# Side-chain changes in an antibody Fv directed at a bacterial cupin

Target, a bacterial cupin: MFVSHRDEIEKKQIESPSSNKVTKQVLVGPAQGWKDHVMRMFTLGKGGFAPRHAHPWQHIIYGVEGKGMLFMDGKDYPLTSGSTAYIPSDILHQISQTGDEPFVFICIVPEYGDK

Starting Fv: VH: QVQLVQSGAEVKKPGASVKVSCKASGYIDETDYYHWVRQAPGQGLEWVGWIFPYLGKAFYAQKFRGRVTMTRDTSISTAYMELSRLRSDDTAVYYCARSEYHSDSSGHWFDPWGRGTLVTVSS VL: QAVLTQPPSVSGAPGQRVTISCTGSSSYSGANFAVHWYQQLPGTAPKLLIYEVNKRPSGVPDRFSGSKSGTSASLAITGLQAEDEADYYCQSDPLRVPGLVFGGGTQLTVL

The two are predicted to dock like this:
Amino acid sequence: MFVSHRDEIEKKQIESPSSNKVTKQVLVGPAQGWKDHVMRMFTLGKGGFAPRHAHPWQHIIYGVEGKGMLFMDGKDYPLTSGSTAYIPSDILHQISQTGDEPFVFICIVPEYGDK
Amino acid sequence: QVQLVQSGAEVKKPGASVKVSCKASGYIDETDYYHWVRQAPGQGLEWVGWIFPYLGKAFYAQKFRGRVTMTRDTSISTAYMELSRLRSDDTAVYYCARSEYHSDSSGHWFDPWGRGTLVTVSS
Amino acid sequence: QAVLTQPPSVSGAPGQRVTISCTGSSSYSGANFAVHWYQQLPGTAPKLLIYEVNKRPSGVPDRFSGSKSGTSASLAITGLQAEDEADYYCQSDPLRVPGLVFGGGTQLTVL
């Protein structure tokens, strides 16, 4: 059993030539008892972006605050607070920040997709 | 370190199929990928596809779709590539390679590589 | 579609510095352009030399280095040695479709 708040969960800066201004928090995963999945929260700073890639598992996305863009299968979809997206396996995708404020979103993947 | 040992050279006739194996040794993370890359004599490297062994799910370069099948047997840490309806221009060294998945990266890079399997297609 | 362009050959004398370029076609974007480099000695399998633009795996000497500017990446070799005579390939992922692309390769000759 696990209850916490995002303010109490460790923030990790992601450093990679494939991303920019990405902060990651693992909210709930195997360490909290959810064996097969991981719920992560990402904060993209102004001008920030996650990697553009494809892989054989899905993402479930929920916008928390700010504005972003989902590139998925050659198309761009604006995201905001409350936006919901399902990214199927093997589809090329990327999430980026837009607007004036950081973009915060939840991302759920299978546990083997969080490494 | 992971080492990749590939099956031996093959000589085939046009229209036949070939199946090449790639056995991994050492510590094996089945959430890392196998890739197949070929090199025709005197030519550059050409990516054929990858397989994600944890799920057994493959993705093929468009040029090879319909002719290539990639499989694996995780109980013996072995990946396979089968290429059908062989033509003379399929003559090449076929390498297997591994890439680690990294959630903070866009791409794949190959380390280690197998020594290659020469497949010769001649009448 | 996505193409990585390398010069077919470069040459240098022992001790000199050489560079090998890798230029992505118009479908690449500088923000998403990450390039990896391989060395292939005659008669051997390729070996990872540089990954993620400028990172060296263990065992690769620091006289090998990588960089990028926009959609153009560069492999630099300083203190050129006879054993550096090999083919060099860049590799990256295309911007708009899944898959992997190699450059055409560059033959380095040490004079």
């Amino acid at each position: 059993m696990f209850v916490s708040h995002r303010d109490e969960i460790e923030k990790k800066q992601i450093e990679s030539p494939s991303s920019n201004k990405v902060t990651k928090q693992v909210l709930v995963g195997p360490a909290q008892g959810w064996k097969d999945h991981v719920m992560r929260m990402f904060t993209l700073g102004k001008g920030g972006f996650a990697p553009r890639h494809a892989h054989p598992w899905q993402h479930i996305i929920y916008g928390v605050e700010g504005k972003g863009m989902l590139f998925m299968d050659g198309k761009d979809y604006p995201l905001t607070s409350g936006s919901t997206a399902y990214i199927p396996s093997d589809i090329l995708h990327q999430i980026s920040q837009t607007g004036d404020e950081p973009f915060v979103f939840i991302c759920i993947v299978p546990e083997y997709g969080d490494k | 370190q992971v080492q990749l040992v590939q099956s031996g050279a093959e000589v085939k006739k046009p229209g036949a199929s070939v199946k090449v194996s790639c056995k991994a040794s050492g510590y094996i993370d089945e959430t890392d990928y196998y890739h197949w890359v070929r090199q025709a004599p005197g030519q550059g490297l050409e990516w054929v596809g990858w397989i994600f062994p944890y799920l057994g799910k493959a993705f093929y370069a468009q040029k090879f779709r319909g002719r290539v099948t990639m499989t694996r047997d995780t109980s013996i840490s072995t990946a396979y590539m089968e290429l059908s309806r062989l033509r003379s221009d399929d003559t090449a060294v076929y390498y297997c390679a591994r890439s680690e998945y990294h959630s903070d990266s866009s791409g794949h890079w190959f380390d280690p590589w197998g020594r290659g399997t020469l497949v010769t297609v001649s009448s | 579609q996505a193409v990585l362009t390398q010069p077919p050959s470069v040459s240098g004398a022992p001790g000199q510095r050489v560079t090998i370029s890798c230029t992505g076609s118009s479908s690449y974007s500088g923000a998403n352009f990450a390039v990896h480099w391989y060395q292939q000695l005659p008669g051997t399998a390729p070996k990872l030399l540089i990954y993620e633009v400028n990172k060296r795996p263990s065992g690769v000497p620091d006289r090998f280095s990588g960089s990028k500017s926009g959609t153009s990446a560069s492999l630099a070799i300083t203190g050129l040695q006879a054993e550096d005579e090999a083919d060099y390939y860049c590799q990256s992922d295309p911007l708009r479709v899944p898959g992997l692309v190699f450059g055409g390769g560059t033959q380095l000759t040490v004079l």

Residues are numbered sequentially along each chain, with the antibody's marked VH or VL. All structures and outcomes here were computed, and none came from an assay.

The site consisted mostly of target loops. VH met a nonpolar patch formed by target Pro56, Trp57 and Tyr112, and made salt bridges to target Asp90 and the terminal Lys115. Its CDR-H3 ran past target Ile14, Ser16 and His53, while VL reached target Pro17, Phe49, Arg52 and Leu92. Each design was compared with its parent, the best design up to that point.

## VH aspartate 29 to glycine

Predicted affinity fell after VH aspartate 29 was changed to glycine. The aspartate had only grazed target Lys115, but glycine made no lasting contact, and VH Thr31 lost its backbone hydrogen bond to that lysine. VH Glu30 also came near the like-charged target Glu111. A more flexible CDR-H1 may have held its polar groups less well.

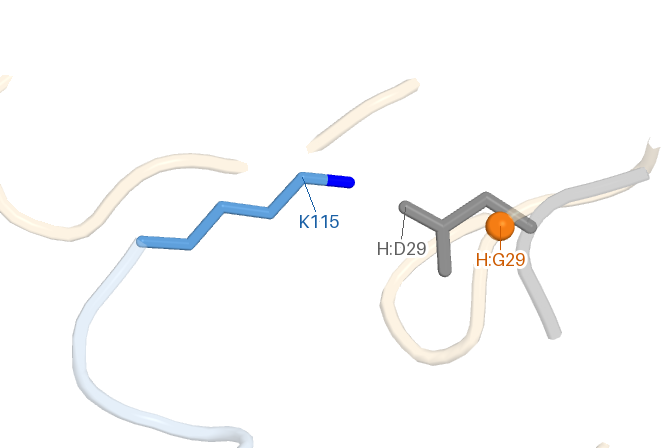
VH aspartate 29 (gray) to glycine (orange), with target Lys115 in blue. In every panel, a dashed line is a polar contact in that particular model; only those that persist from model to model count as bonds in the text.

## VH tyrosine 33 to threonine

The VH tyrosine 33 to threonine mutation compromised predicted affinity. The ring had rested on target Pro56, a contact threonine did not keep. VH Leu55 and Lys57 also lost that proline, and VH Leu55 left target Tyr112, suggesting that the ring supported the packing around it.

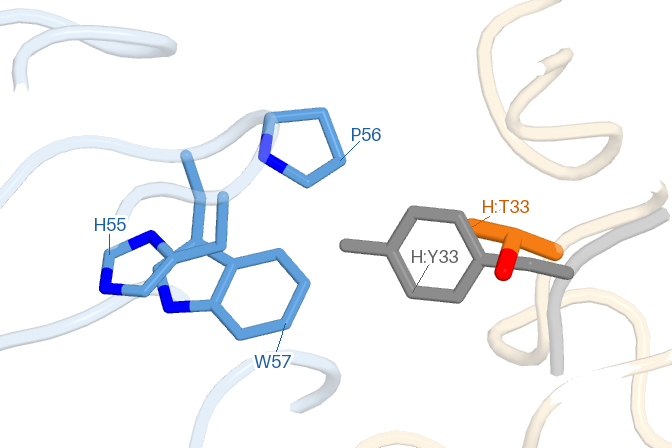
VH tyrosine 33 to threonine, with target His55, Pro56 and Trp57.

## VH lysine 57 to asparagine

With VH lysine 57 changed to asparagine, the design was predicted to underperform the parent. Lysine had lain against target Pro56, hydrogen-bonded to Ser89 and formed a salt bridge with Asp90. Asparagine merely brushed target Pro56 and Asp90, probably lacking both the reach and the charge for this acidic spot.

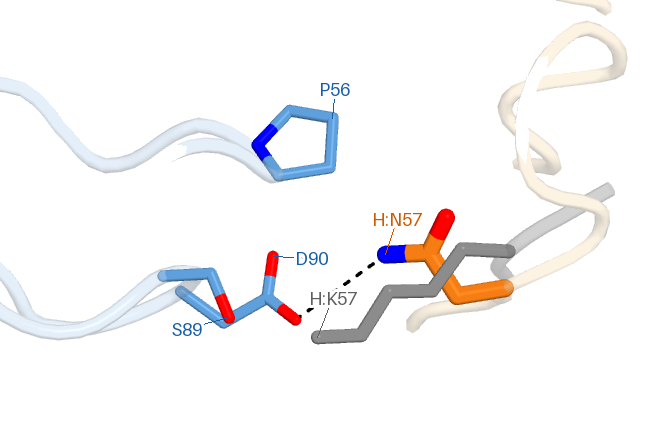
VH lysine 57 to asparagine, with target Pro56, Ser89 and Asp90.

## VH tryptophan 50 to histidine

The computed affinity conferred by VH tryptophan 50 to histidine roughly equalled the parent's. Neither residue touched the target consistently, which may explain why a smaller, more polar ring was tolerated. Tryptophan was retained.

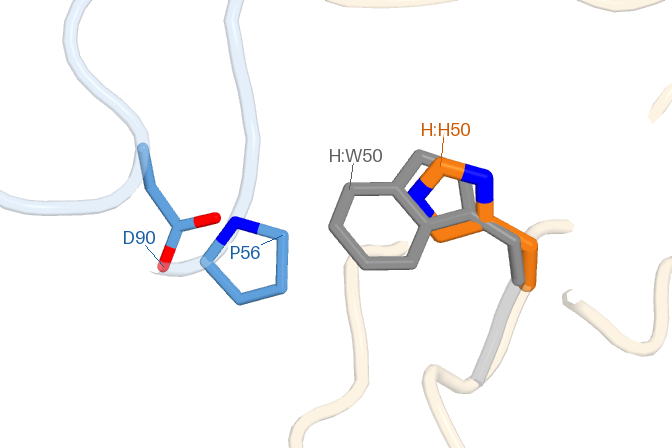
VH tryptophan 50 to histidine, with target Pro56 and Asp90.

## VH leucine 55 to isoleucine

The VH leucine 55 to isoleucine change was about neutral for predicted binding. Isoleucine kept the contact with target Tyr112 but gave up Pro56, while VH Tyr54 gained a hydrogen bond to target Glu111. Loss and gain may have balanced, and leucine stayed.

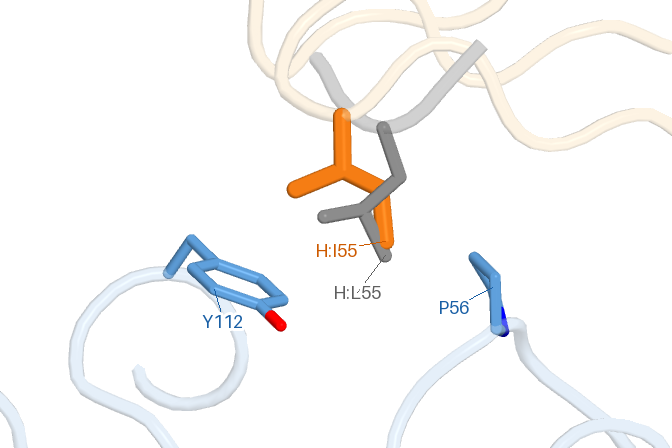
VH leucine 55 to isoleucine, with target Pro56 and Tyr112.

## VH tryptophan 50 to valine, tyrosine 54 to tryptophan and serine 106 to glutamate

After the VH changes tryptophan 50 to valine, tyrosine 54 to tryptophan and serine 106 to glutamate, predicted affinity dropped sharply. In the parent, VH Trp50 had no regular contact, VH Tyr54 leaned on target Tyr112, and VH Ser106 hydrogen-bonded to target Ser18 and the Arg52 backbone. The variant could not be placed reliably. Added bulk or charge may have disturbed the fit, but no single change could be blamed.

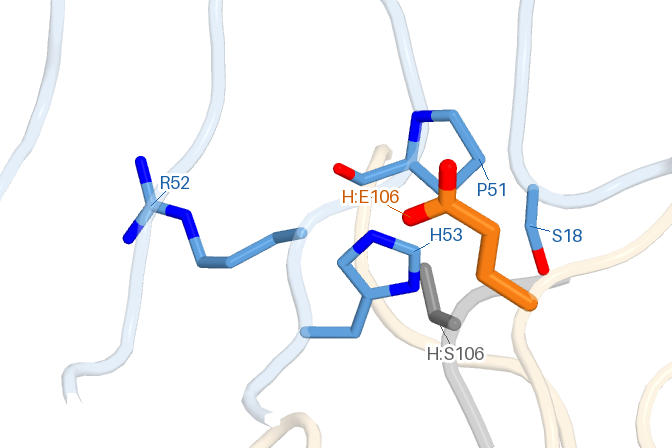
VH serine 106 to glutamate, overlaid on the parent's pose, with target Ser18, Pro51, Arg52 and His53.

## VH serine 103 to proline

The VH serine 103 to proline mutation boosted predicted affinity. Serine had hydrogen-bonded to the backbone of target Lys115. Proline instead nestled against target Trp57 and Lys115 and made a backbone hydrogen bond to His53. Next door, VH Asp104 traded target Ile14 for a salt bridge with Lys24. VH Tyr54 bonded to target Glu111, and VL Arg96 no longer sat near the like-charged target Arg52.

Proline restricts the backbone, so it plausibly held CDR-H3 in a shape suited to the site. This design replaced the starting Fv as parent.

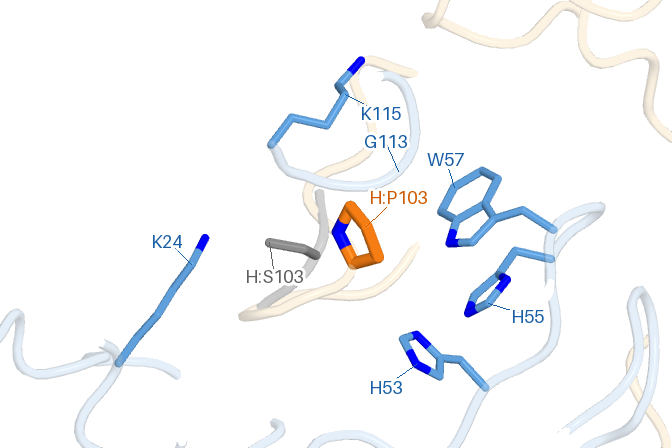
VH serine 103 to proline, with target Lys24, His53, Trp57 and Lys115.

## VH leucine 55 to tyrosine

With VH leucine 55 changed to tyrosine, the design fell far below the parent in predicted binding. Leucine had rested on target Tyr112, and the variant gave no dependable pose. Since isoleucine had been tolerated, the larger phenolic ring was probably too much for this space.

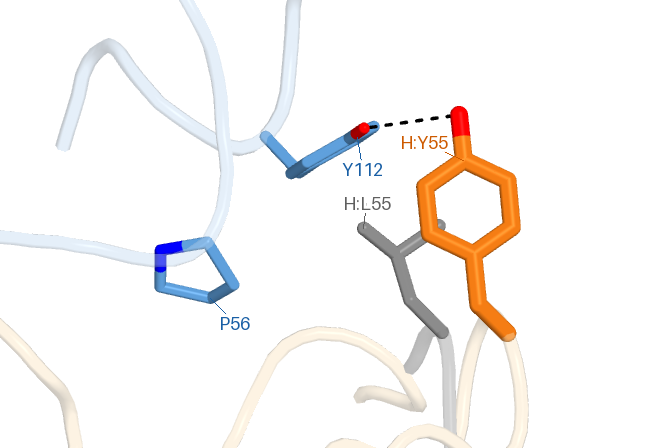
VH leucine 55 to tyrosine, with target Pro56 and Tyr112.

## VL arginine 96 to threonine

The predicted affinity conferred by VL arginine 96 to threonine exceeded the parent's. Both residues only skimmed target Leu92, so the contacts did not explain the gain. Shedding positive charge may have helped at a distance, although the close approach to target Arg52 had already gone. Threonine was carried forward.

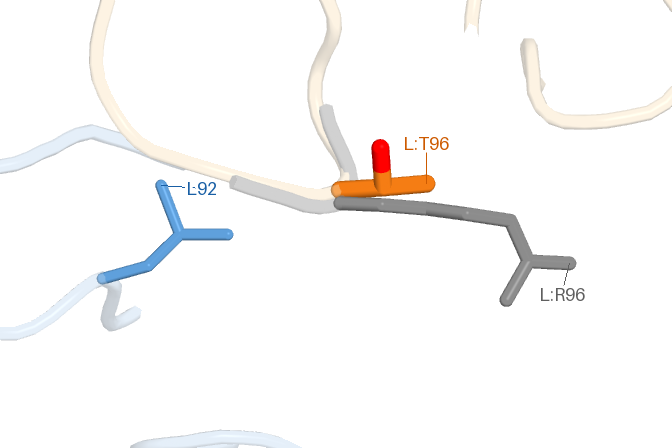
VL arginine 96 to threonine, with target Leu92.

## VH proline 103 to leucine

The VH proline 103 to leucine change hurt predicted binding severely. Leucine left target His53 and Trp57 for Ile14, Lys24 and Phe42, and bonded backbone to backbone with Lys115. VH Tyr101 lost target Trp57, VH Asp104 lost its packing against target Lys24, and VH Tyr54 lost its bond to target Glu111. Gains elsewhere, including polar contacts at VH Lys57, did not compensate. Loop shape seemed to matter more than nonpolar surface.

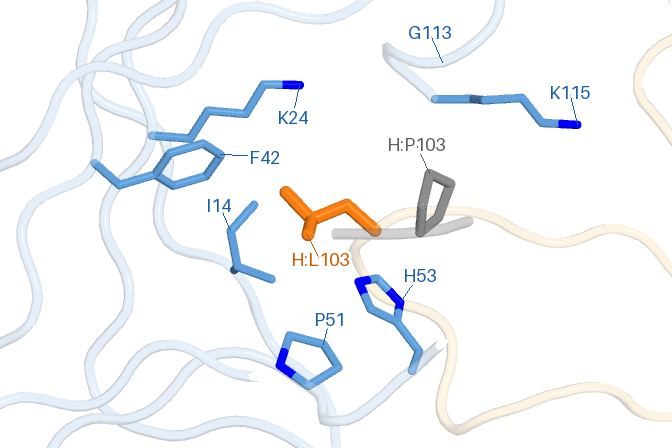
VH proline 103 to leucine, with target Ile14, Lys24, Phe42, His53 and Lys115.

## VH threonine 31 to valine, VL phenylalanine 33 to isoleucine and VL threonine 96 to tryptophan

After VH threonine 31 to valine, VL phenylalanine 33 to isoleucine and VL threonine 96 to tryptophan, computed affinity was greatly reduced. Valine, which lacks threonine's hydroxyl, still touched target Tyr112 and Lys115 but lost the hydrogen bonds to the lysine. VL Ile33 gave up a faint contact with target Pro17, and VL Trp96 only brushed target Arg52 and Leu92. Bonds from VH Tyr101 to target Lys115 and from VL Asn32 to target Gln94 also disappeared. Lost hydrogen bonding was a likely cost, though the changes were not tested separately.

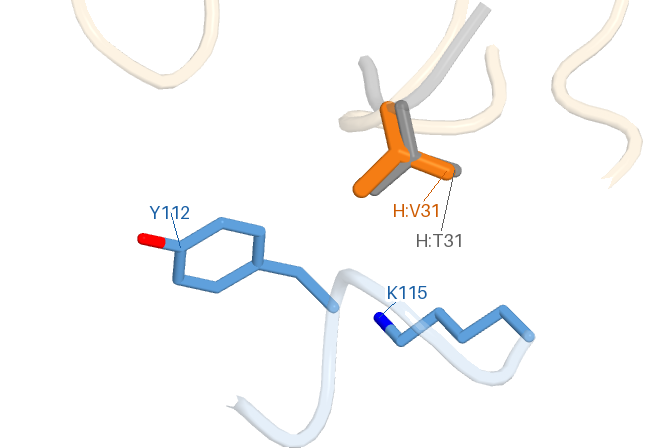
VH threonine 31 to valine, with target Tyr112 and Lys115.

## VH tyrosine 33 to phenylalanine, VL alanine 34 to isoleucine and VL valine 53 to isoleucine

Together, VH tyrosine 33 to phenylalanine, VL alanine 34 to isoleucine and VL valine 53 to isoleucine raised predicted affinity. Phenylalanine kept a ring on target Pro56. Both isoleucines maintained contact with target Pro17, and VL Ile34 extended to target Ser18. VH Lys57 and VL Leu95 gained hydrogen bonds to target Ser89 and Arg52 respectively, while VL Asn32 left target Phe49. Fuller coverage of the target's Pro17 loop may have contributed, but the credit belonged to the set, and all three changes entered the parent.

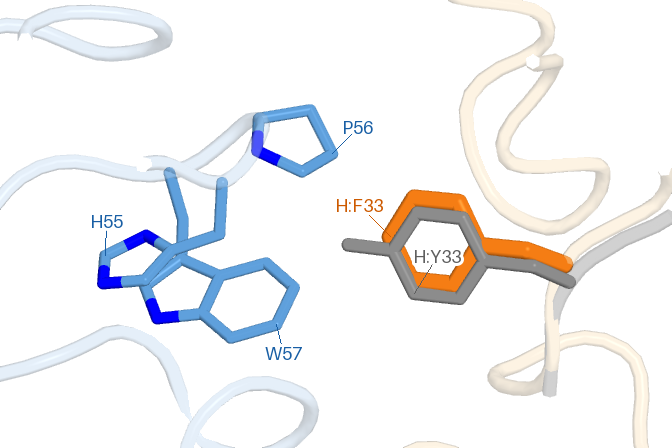
VH tyrosine 33 to phenylalanine, with target His55, Pro56 and Trp57.

## VH phenylalanine 52 to arginine

With VH phenylalanine 52 changed to arginine, the design was predicted to underperform the parent by a wide margin. Phenylalanine had spanned target Pro56, Trp57 and Tyr112. No trustworthy pose emerged for the variant, but a flexible, charged side chain was presumably a poor partner for these clustered rings.

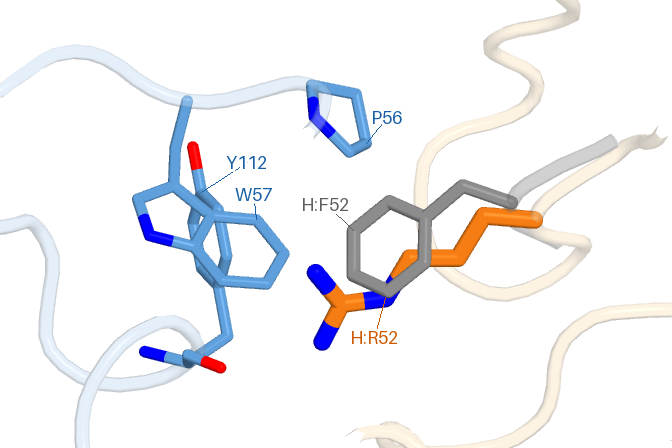
VH phenylalanine 52 to arginine, overlaid on the parent's pose, with target Pro56, Trp57 and Tyr112.

## VH aspartate 104 to tryptophan

The modelled affinity conferred by VH aspartate 104 to tryptophan trailed the parent's. Aspartate had formed salt bridges with target Lys24 and Arg40, despite lying near target Asp114. Tryptophan lost these and spread over target Ile14, Ser19, Val22, Phe42, Ala50 and Pro51. VH Asp29 also lost a salt bridge to target Lys115. Broader packing apparently could not repay the missing charge pairs, and aspartate stayed.

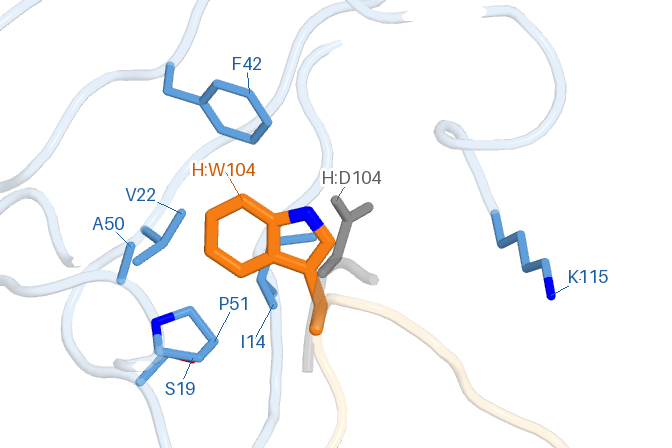
VH aspartate 104 to tryptophan, with target Ile14, Ser19, Val22, Phe42, Ala50 and Pro51.

## The final design and the target's preferences

The best design combined VH Phe33 and Pro103 with VL Ile34, Ile53 and Thr96, and its predicted binding was far better than that of the starting Fv.

Final Fv: VH: QVQLVQSGAEVKKPGASVKVSCKASGYIDETDFYHWVRQAPGQGLEWVGWIFPYLGKAFYAQKFRGRVTMTRDTSISTAYMELSRLRSDDTAVYYCARSEYHPDSSGHWFDPWGRGTLVTVSS VL: QAVLTQPPSVSGAPGQRVTISCTGSSSYSGANFIVHWYQQLPGTAPKLLIYEINKRPSGVPDRFSGSKSGTSASLAITGLQAEDEADYYCQSDPLTVPGLVFGGGTQLTVL

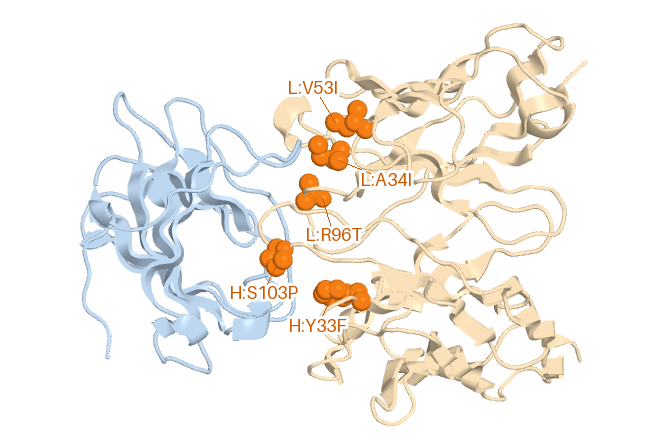
The final complex, with the target pale blue, the Fv pale orange and the side chains that differ from the start as orange spheres.

Against the target's Pro56, Trp57 and Tyr112 patch, the predictions favored aromatic rings at VH 33 and 52 and a medium-sized aliphatic residue at VH 55. Around it they favored complementary charges: VH Lys57 for target Asp90, VH Asp104 for target Lys24 and Arg40, and VH Asp29 near target Lys115. Proline was preferred at VH 103, and threonine over arginine at VL 96. Support for a hydroxyl at VH 31, and for isoleucines at VL 34 and 53 over target Pro17, came only from combined changes.

The predictions argued against replacing the patch's aromatic partners with small or charged residues, putting a bulky ring at VH 55, exchanging VH Pro103 for a larger flexible residue, or trading salt bridges for nonpolar contact.